Student: What is the target?

Tutor: A RelE/ParE family toxin from a type II toxin-antitoxin system in Christensenella, possibly just one domain of it.

Student: The target sequence is MGYKVRLTESARKDLRGIGDYIYFDLKEPETSRDIVQGILDSAEALRETPARHEFIDNKVLAKMGVRKQYYKNYVVFYRIIETALEVQIFAILHMRVDAKAVLIKRLK

The starting binder, an 80-residue minibinder, is DLEEIAEEALEELDFSPEELKEFKELWKEVEELLEEASDEDRKEFRKKMKKVIKFIKSGEHSVSDLLYYIEIYIEILENQ

Structure prediction before any mutation:
């Protein structure tokens, strides 16, 4: 039994921003494709074992069910929606970003 | 509209035969995904495609880089 992996609109905007920065600002189109694809491949693997990865290291967010998965310098933040058998990815941020405020805002 | 962007790319850029074949295949796929996407996603795709075409015409990117950009959008849209 596998989960469906879904990106929220906000997470898609995050991923598009990451891809566009590498594509246009860094001028590395192939790297942009590879990074976006790698993040999505890493996220897709969650449909098999979504509960195996750690909760975020913030107690409030962890109690809300927020988990994280790393890919290179990026962090995929997600929740498991058991009633829908869905892994909901709601944020994708560079690891140097202070994620707390972003994550809290998106969960309200 | 999307058809206008595809026509602009085909008129303005020098595709190899293999690049043209791949462009047509990718374009059909991204069009199907964008029909089910939000208005905002469609607007953003159009805006960025015009920017990519401009970059290629200025020498910043190649035609193969256009194909990478369409692939990026397909991957993102497949996960909505």
């Amino acid at each position: 039994m596998g989960y469906k992996v879904r990106l929220t609109e906000s997470a898609r905007k995050d991923l598009r921003g990451i891809g566009d920065y590498i594509y246009f600002d860094l001028k590395e189109p192939e790297t942009s494709r590879d990074i976006v694809q790698g993040i999505l491949d890493s996220a897709e693997a969650l449909r098999e074992t979504p509960a195996r990865h750690e909760f975020i290291d913030n107690k409030v967010l962890a109690k809300m069910g927020v988990r994280k998965q790393y890919y290179k310098n990026y962090v995929v933040f997600y929740r498991i929606i058991e009633t829908a058998l869905e892994v909901q990815i709601f944020a994708i941020l560079h690891m140097r970003v202070d994620a707390k405020a972003v994550l809290i805002k998106r969960l309200k | 509209d999307l058809e206008e962007i595809a026509e602009e790319a085909l008129e303005e850029l020098d595709f190899s035969p293999e690049e043209l074949k791949e462009f047509k295949e990718l374009w059909k796929e991204v069009e199907e995904l964008l029909e089910e996407a939000s208005d905002e996603d469609r607007k953003e795709f159009r805006k960025k495609m015009k920017k990519v075409i401009k970059f290629i015409k200025s020498g910043e990117h190649s035609v193969s880089d256009l194909l990478y950009y369409i692939e990026i959008y397909i991957e993102i849209l497949e996960n909505q």

Where is the site?

Tutor: On a mostly helical face of the target, including charged R12, R16, D20 and R33, aromatic Y23 and F24, and aliphatic V36 and L40. The binder meets it mainly with helices 3 and 4. All structures and binding changes here are computed, not measured. Each round edits the template, the best design so far.

Student: Do H61Q and N79Q improve binding?

Tutor: Yes, an improvement is predicted, and this becomes the template. In the binder's loop, Q61 hydrogen-bonds to target Y23, giving up histidine's contacts with K27 and P29. On helix 4, the longer Q79 reaches target L7 and R12 as well as L40. Either edit could be responsible.

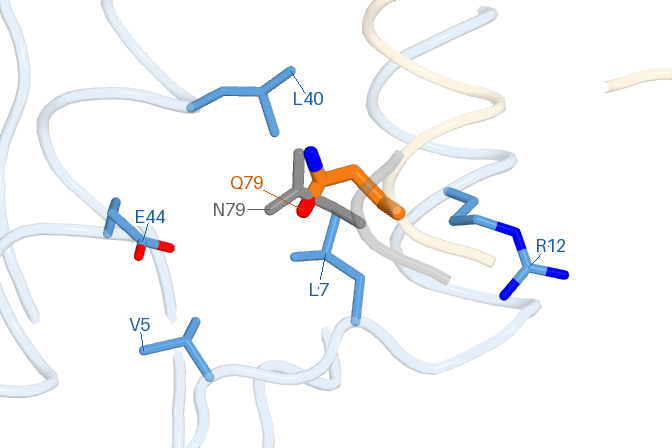
N79Q beside target L7, R12 and L40, with the old side chain gray, the new one orange and target residues blue. The close-ups each come from a single predicted structure, whose polar contacts are dashed; the text goes by what most predictions agree on, which may be fewer bonds.

Student: Do K51V and Y68H leave binding intact?

Tutor: No, they impair predicted binding, so the template stays. V51 on helix 3 still touches target F24, but binder F55 no longer does. On helix 4, H68 hydrogen-bonds to target R33 but loses tyrosine's contact with P29. Reduced packing may be the cost.

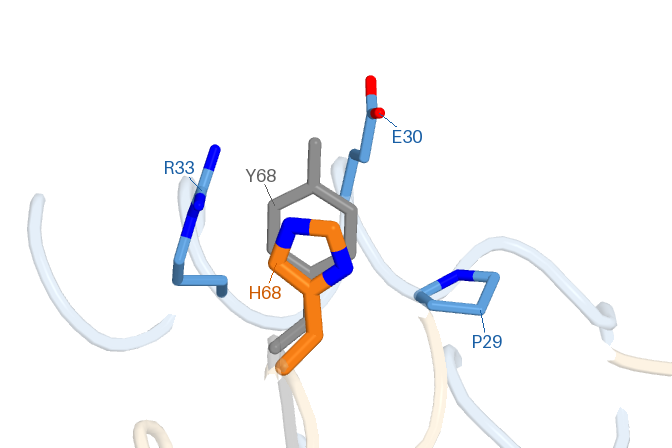
Y68H beside target P29, E30 and R33.

Student: Is binding unchanged by Y68M, Y69R and Q79S?

Tutor: No, predicted binding drops sharply. Binder Y68 lay against target P29, E30 and R33, Y69 against Y23 and F24 with a hydrogen bond to D20, and Q79 against L7, R12 and L40. Removing both rings plausibly matters, but the variant cannot be placed reliably, so its contacts are unknown.

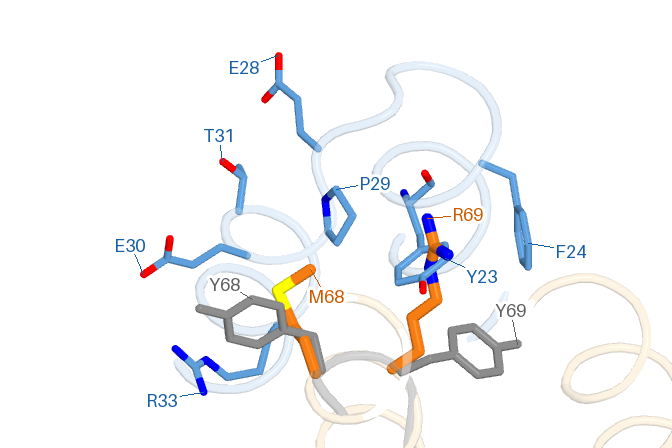
Y68M and Y69R laid onto the template's pose, near target Y23, F24, P29, E30 and R33.

Student: Does V52A strengthen or weaken the complex?

Tutor: Neither, as modelled, so valine stays. Alanine on helix 3 keeps target F24 but loses Y23, which binder Q61 and D65 contact further, perhaps compensating.

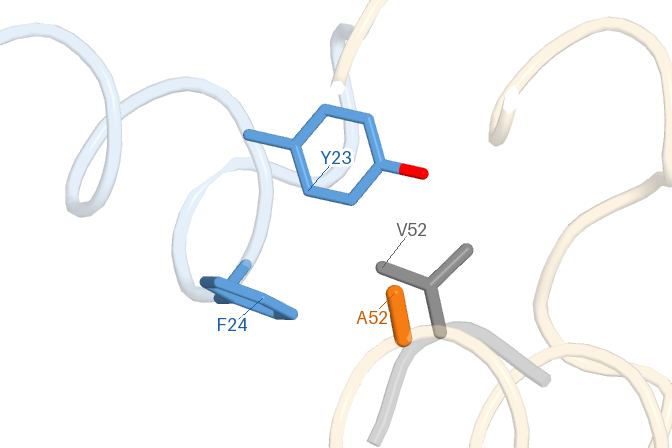
V52A beside target Y23 and F24.

Student: How does Y73Q affect the bound state?

Tutor: It is predicted to be stabilised, giving a new template. Tyrosine on helix 4 rested against target R16, whereas glutamine only grazes R16 and D20. The contacts don't explain the gain.

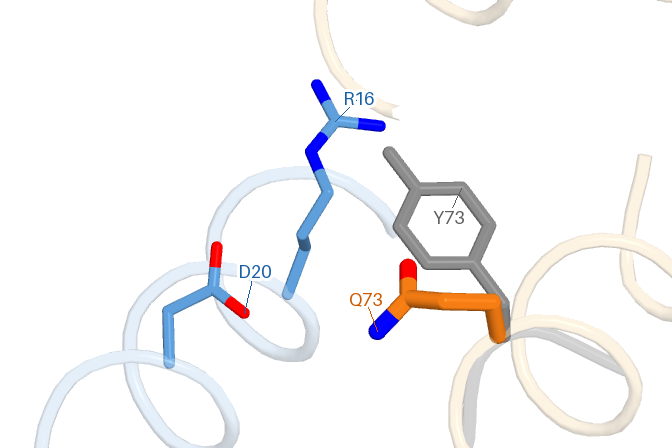
Y73Q beside target R16 and D20.

Student: Are K51R, D65G and Y68F an improvement?

Tutor: No, predicted binding is neither better nor worse, and they are dropped. R51 still meets target F24. G65 loses target P29 but keeps the hydrogen bond to Y23, which uses its backbone. F68 keeps tyrosine's packing partners, suggesting that the hydroxyl is dispensable.

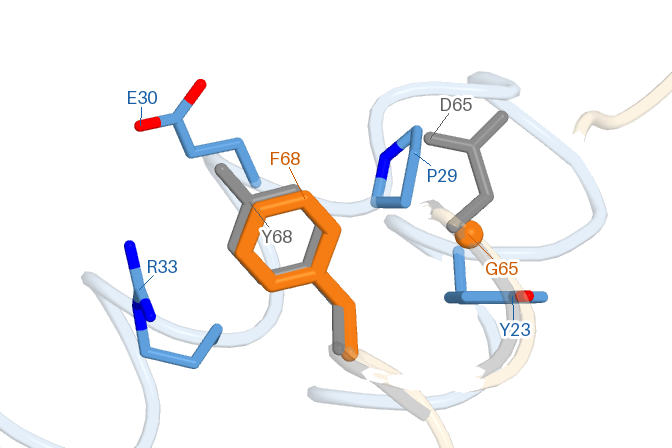
Y68F and D65G beside target Y23, P29, E30 and R33.

Student: Does binding survive D65G, L66W and E71Q intact?

Tutor: No, the predicted loss is large. On helix 4, W66 gains a backbone hydrogen bond to target Y23, while Q71 replaces a salt bridge to target R33 with a hydrogen bond. Binder I76 shifts from target V36 to R12. D65G was tolerated last round, so suspicion falls on the bulky tryptophan or on E71Q.

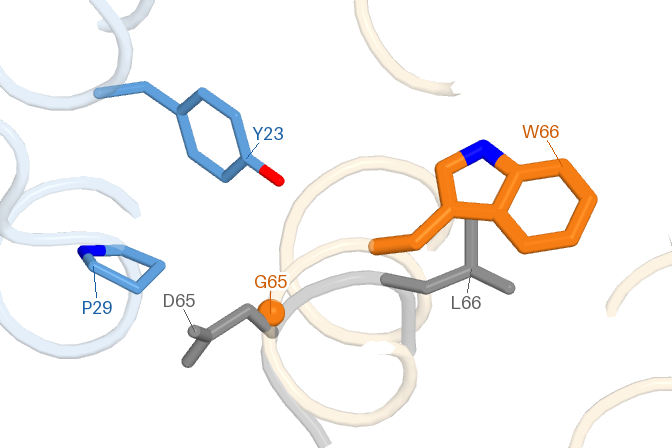
D65G and L66W near target Y23 and P29.

Student: Do W27M and Q61H leave binding unchanged?

Tutor: No, computed binding goes down. Binder position 27, on helix 2, has no lasting target contact either way, though tryptophan may support the fold. H61 trades target Y23 for K27 and P29, and binder Y69 loses its hydrogen bond to D20. Neither edit can be singled out.

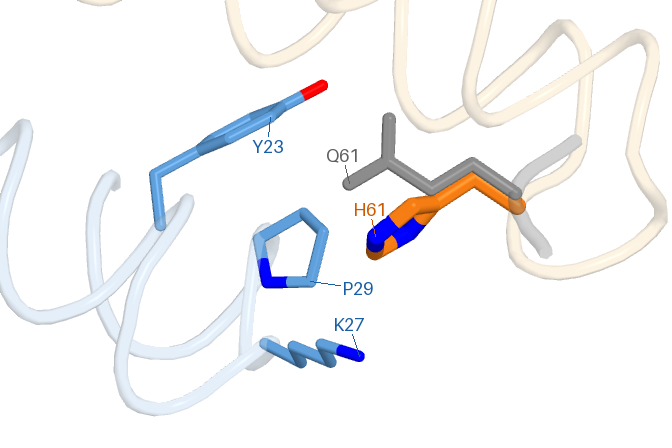
Q61H beside target Y23, K27 and P29.

Student: Do E44H, D65G and E75L strengthen or weaken the complex?

Tutor: They strengthen it in the prediction, and all enter the template. E44 on helix 3 sat near target D20, like charge against like; histidine hydrogen-bonds to D20 and rests on R16. On helix 4, E75 hardly reached the target, whereas leucine packs against V36 and Q37. G65 keeps its backbone bond. Less repulsion and more nonpolar contact probably outweigh binder K48's lost salt bridge to D20.

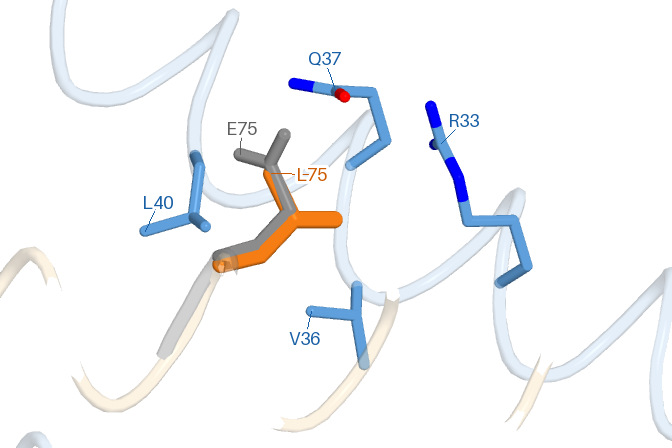
E75L beside target R33, V36, Q37 and L40.

Student: What do K48I, L66V and Q79W do to the bound state?

Tutor: They are predicted to destabilise it. I48 still meets target F24, and position 66 remains marginal. W79 adds target V5, A43 and E44 but leaves R12, as does binder Q80, and binder H44 loses its bond to D20. The broader packing apparently fails to repay such losses.

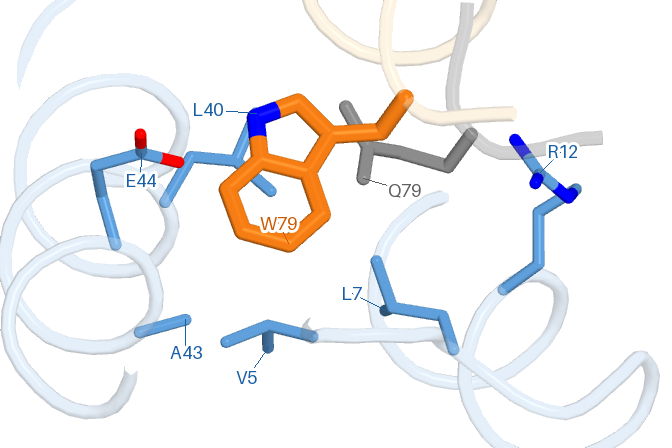
Q79W among target V5, L7, R12, L40, A43 and E44.

Student: Do K48Q and E71R improve binding?

Tutor: No, it is predicted to stay level, and neither is kept. Q48 holds target F24 and adds a hydrogen bond to D20, while R71 turns the salt bridge with target R33 into a meeting of like charges. The effects may cancel, or both may be small.

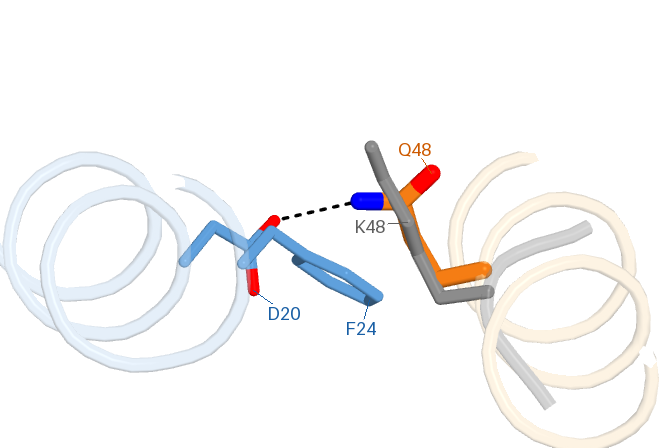
K48Q beside target D20 and F24.

Student: Do H44K, Q73M and L77I leave binding intact?

Tutor: No, modelled binding suffers. K44 loses histidine's hold on target R16 and D20, and binder E40 and D41 lose salt bridges to K13, R12 and R16. M73 gains contact with R16, while I77 loses a faint one with R12. Lysine may be unwelcome beside this basic patch, though it is not tested alone.

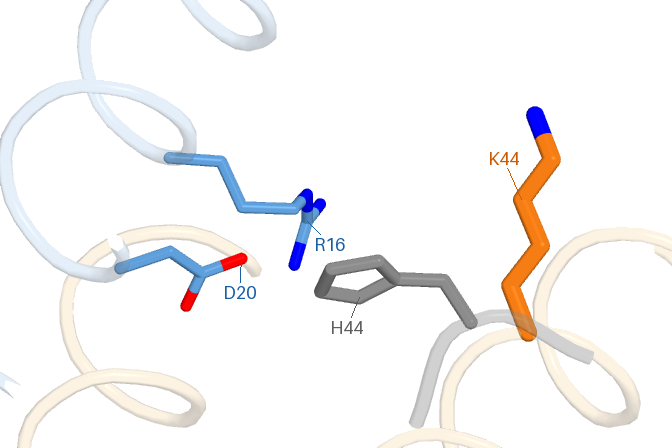
H44K near target R16 and D20.

Student: Is binding unchanged with Y68W and I76F?

Tutor: No, it is expected to fall. W68 keeps tyrosine's partners. Isoleucine at 76, on helix 4, nestled among target R12, L15, R16 and V36; phenylalanine keeps only the arginines, and binder Q79 loses L7 and R12. The ring probably fits poorly there, though W68 may contribute.

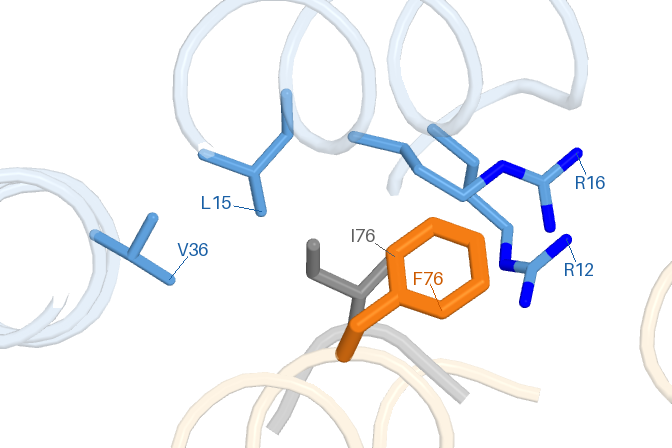
I76F beside target R12, L15, R16 and V36.

Student: Does E40Y strengthen or weaken the complex?

Tutor: Neither, by prediction, so glutamate stays. On helix 3 it paired with target K13 but sat near E9. Tyrosine removes both attraction and repulsion and leans on K13, plausibly an even trade.

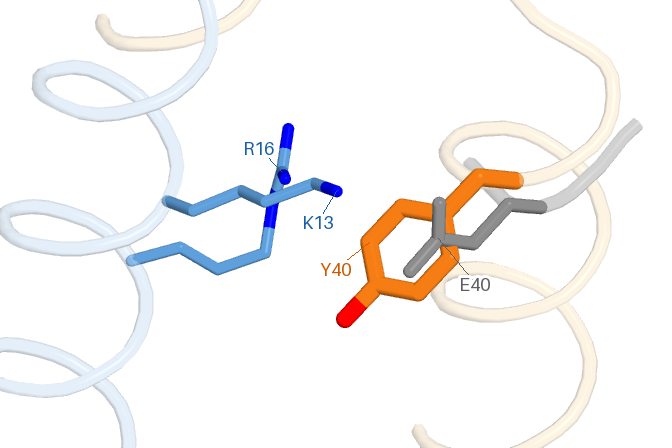
E40Y beside target K13 and R16.

Student: How does E71Y affect the bound state?

Tutor: The modelled stability is unaltered, as is the template. Tyrosine still lies against target R33 and exchanges the salt bridge for a hydrogen bond to Q37, so that bridge seems replaceable.

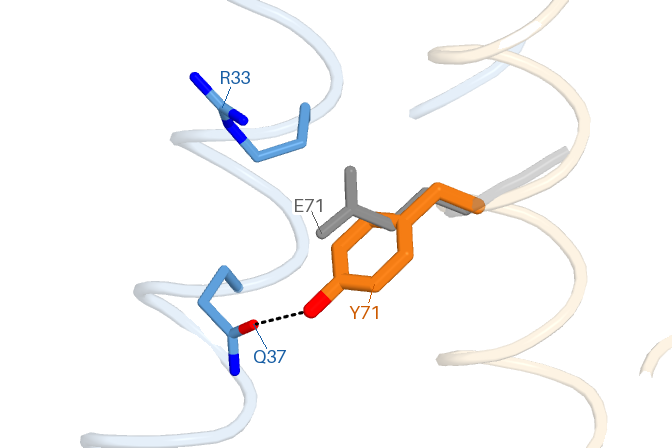
E71Y beside target R33 and Q37.

Student: Is I72Q an improvement?

Tutor: No, it is predicted to bind about equally, and isoleucine stays. Glutamine on helix 4 keeps target S32 and R33, adds G19 and V36, and hydrogen-bonds to S32. The cost of burying a polar group may offset these gains.

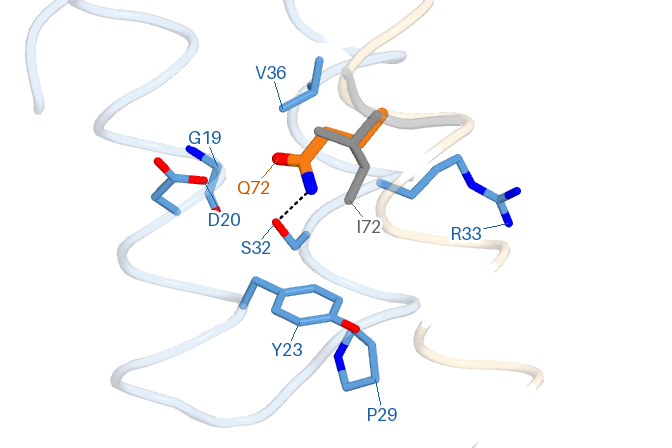
I72Q among target G19, S32, R33 and V36.

Student: Do E71Y, L75H and L77K leave binding intact?

Tutor: No, predicted binding is badly impaired. Y71 repeats its earlier contacts and was neutral alone, which points to the other edits. H75 gives up leucine's packing against target V36 and Q37, and K77 brings positive charge close to target R12.

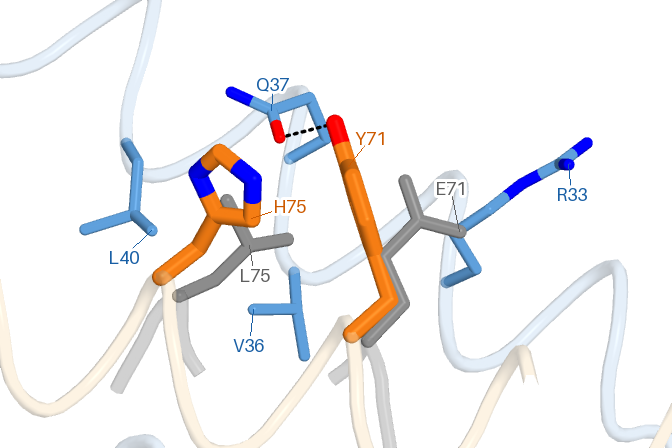
L75H and E71Y beside target R33, V36, Q37 and L40.

Student: Do V52H, F55H and L75Y leave binding unchanged?

Tutor: No, computed binding falls steeply. On helix 3, H52 hydrogen-bonds to target Y23, but both histidines lose F24. Y75 keeps target Q37 but loses V36. Giving up nonpolar packing in both patches probably explains it.

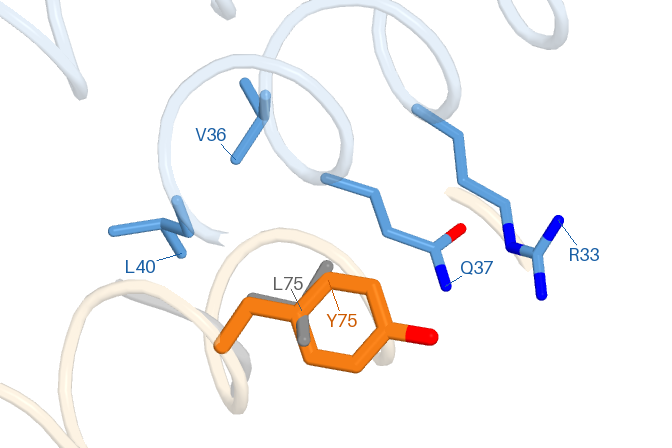
L75Y beside target R33, V36, Q37 and L40.

Student: Which design is best overall?

Tutor: The template from round nine, carrying E44H, H61Q, D65G, Y73Q, E75L and N79Q. Its modelled interface is confident, and it is predicted to bind far better than the start.

Its sequence is DLEEIAEEALEELDFSPEELKEFKELWKEVEELLEEASDEDRKHFRKKMKKVIKFIKSGEQSVSGLLYYIEIQILILEQQ

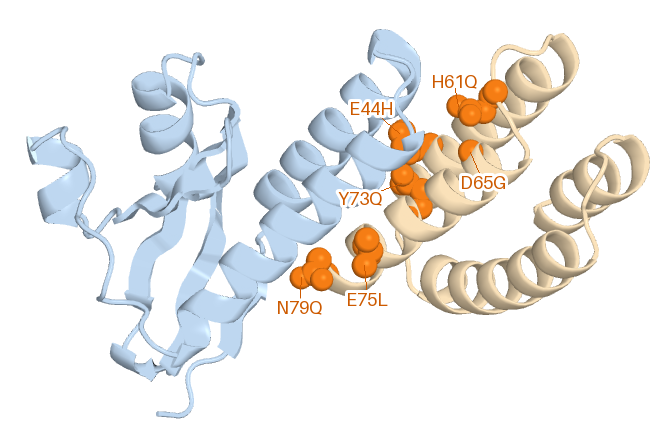
The final complex, with the target pale blue, the binder pale orange and side chains that differ from the start as orange spheres.

Student: What does this target want from a binder?

Tutor: The predictions favor nonpolar packing on two patches. Binder V52, F55 and Y69 cover target Y23 and F24, while aliphatic L75 and I76 cover the surface around V36. Between them, a six-membered aromatic ring at binder 68 suits target P29 and R33.

Around these, they favor histidine at binder 44 beside target D20, an acid at 41 facing the arginines, and glutamine at 61, 73 and 79, though only Y73Q shows a gain on its own. Binder positions 40, 71 and 72 tolerate some change, as does shrinking 52 or 65.

They disfavor, always on evidence from combined edits, lysine at binder 44 or 77 near the target's arginines, bulky rings at 66, 75, 76 or 79, and polar replacements for the side chains covering target F24 and V36.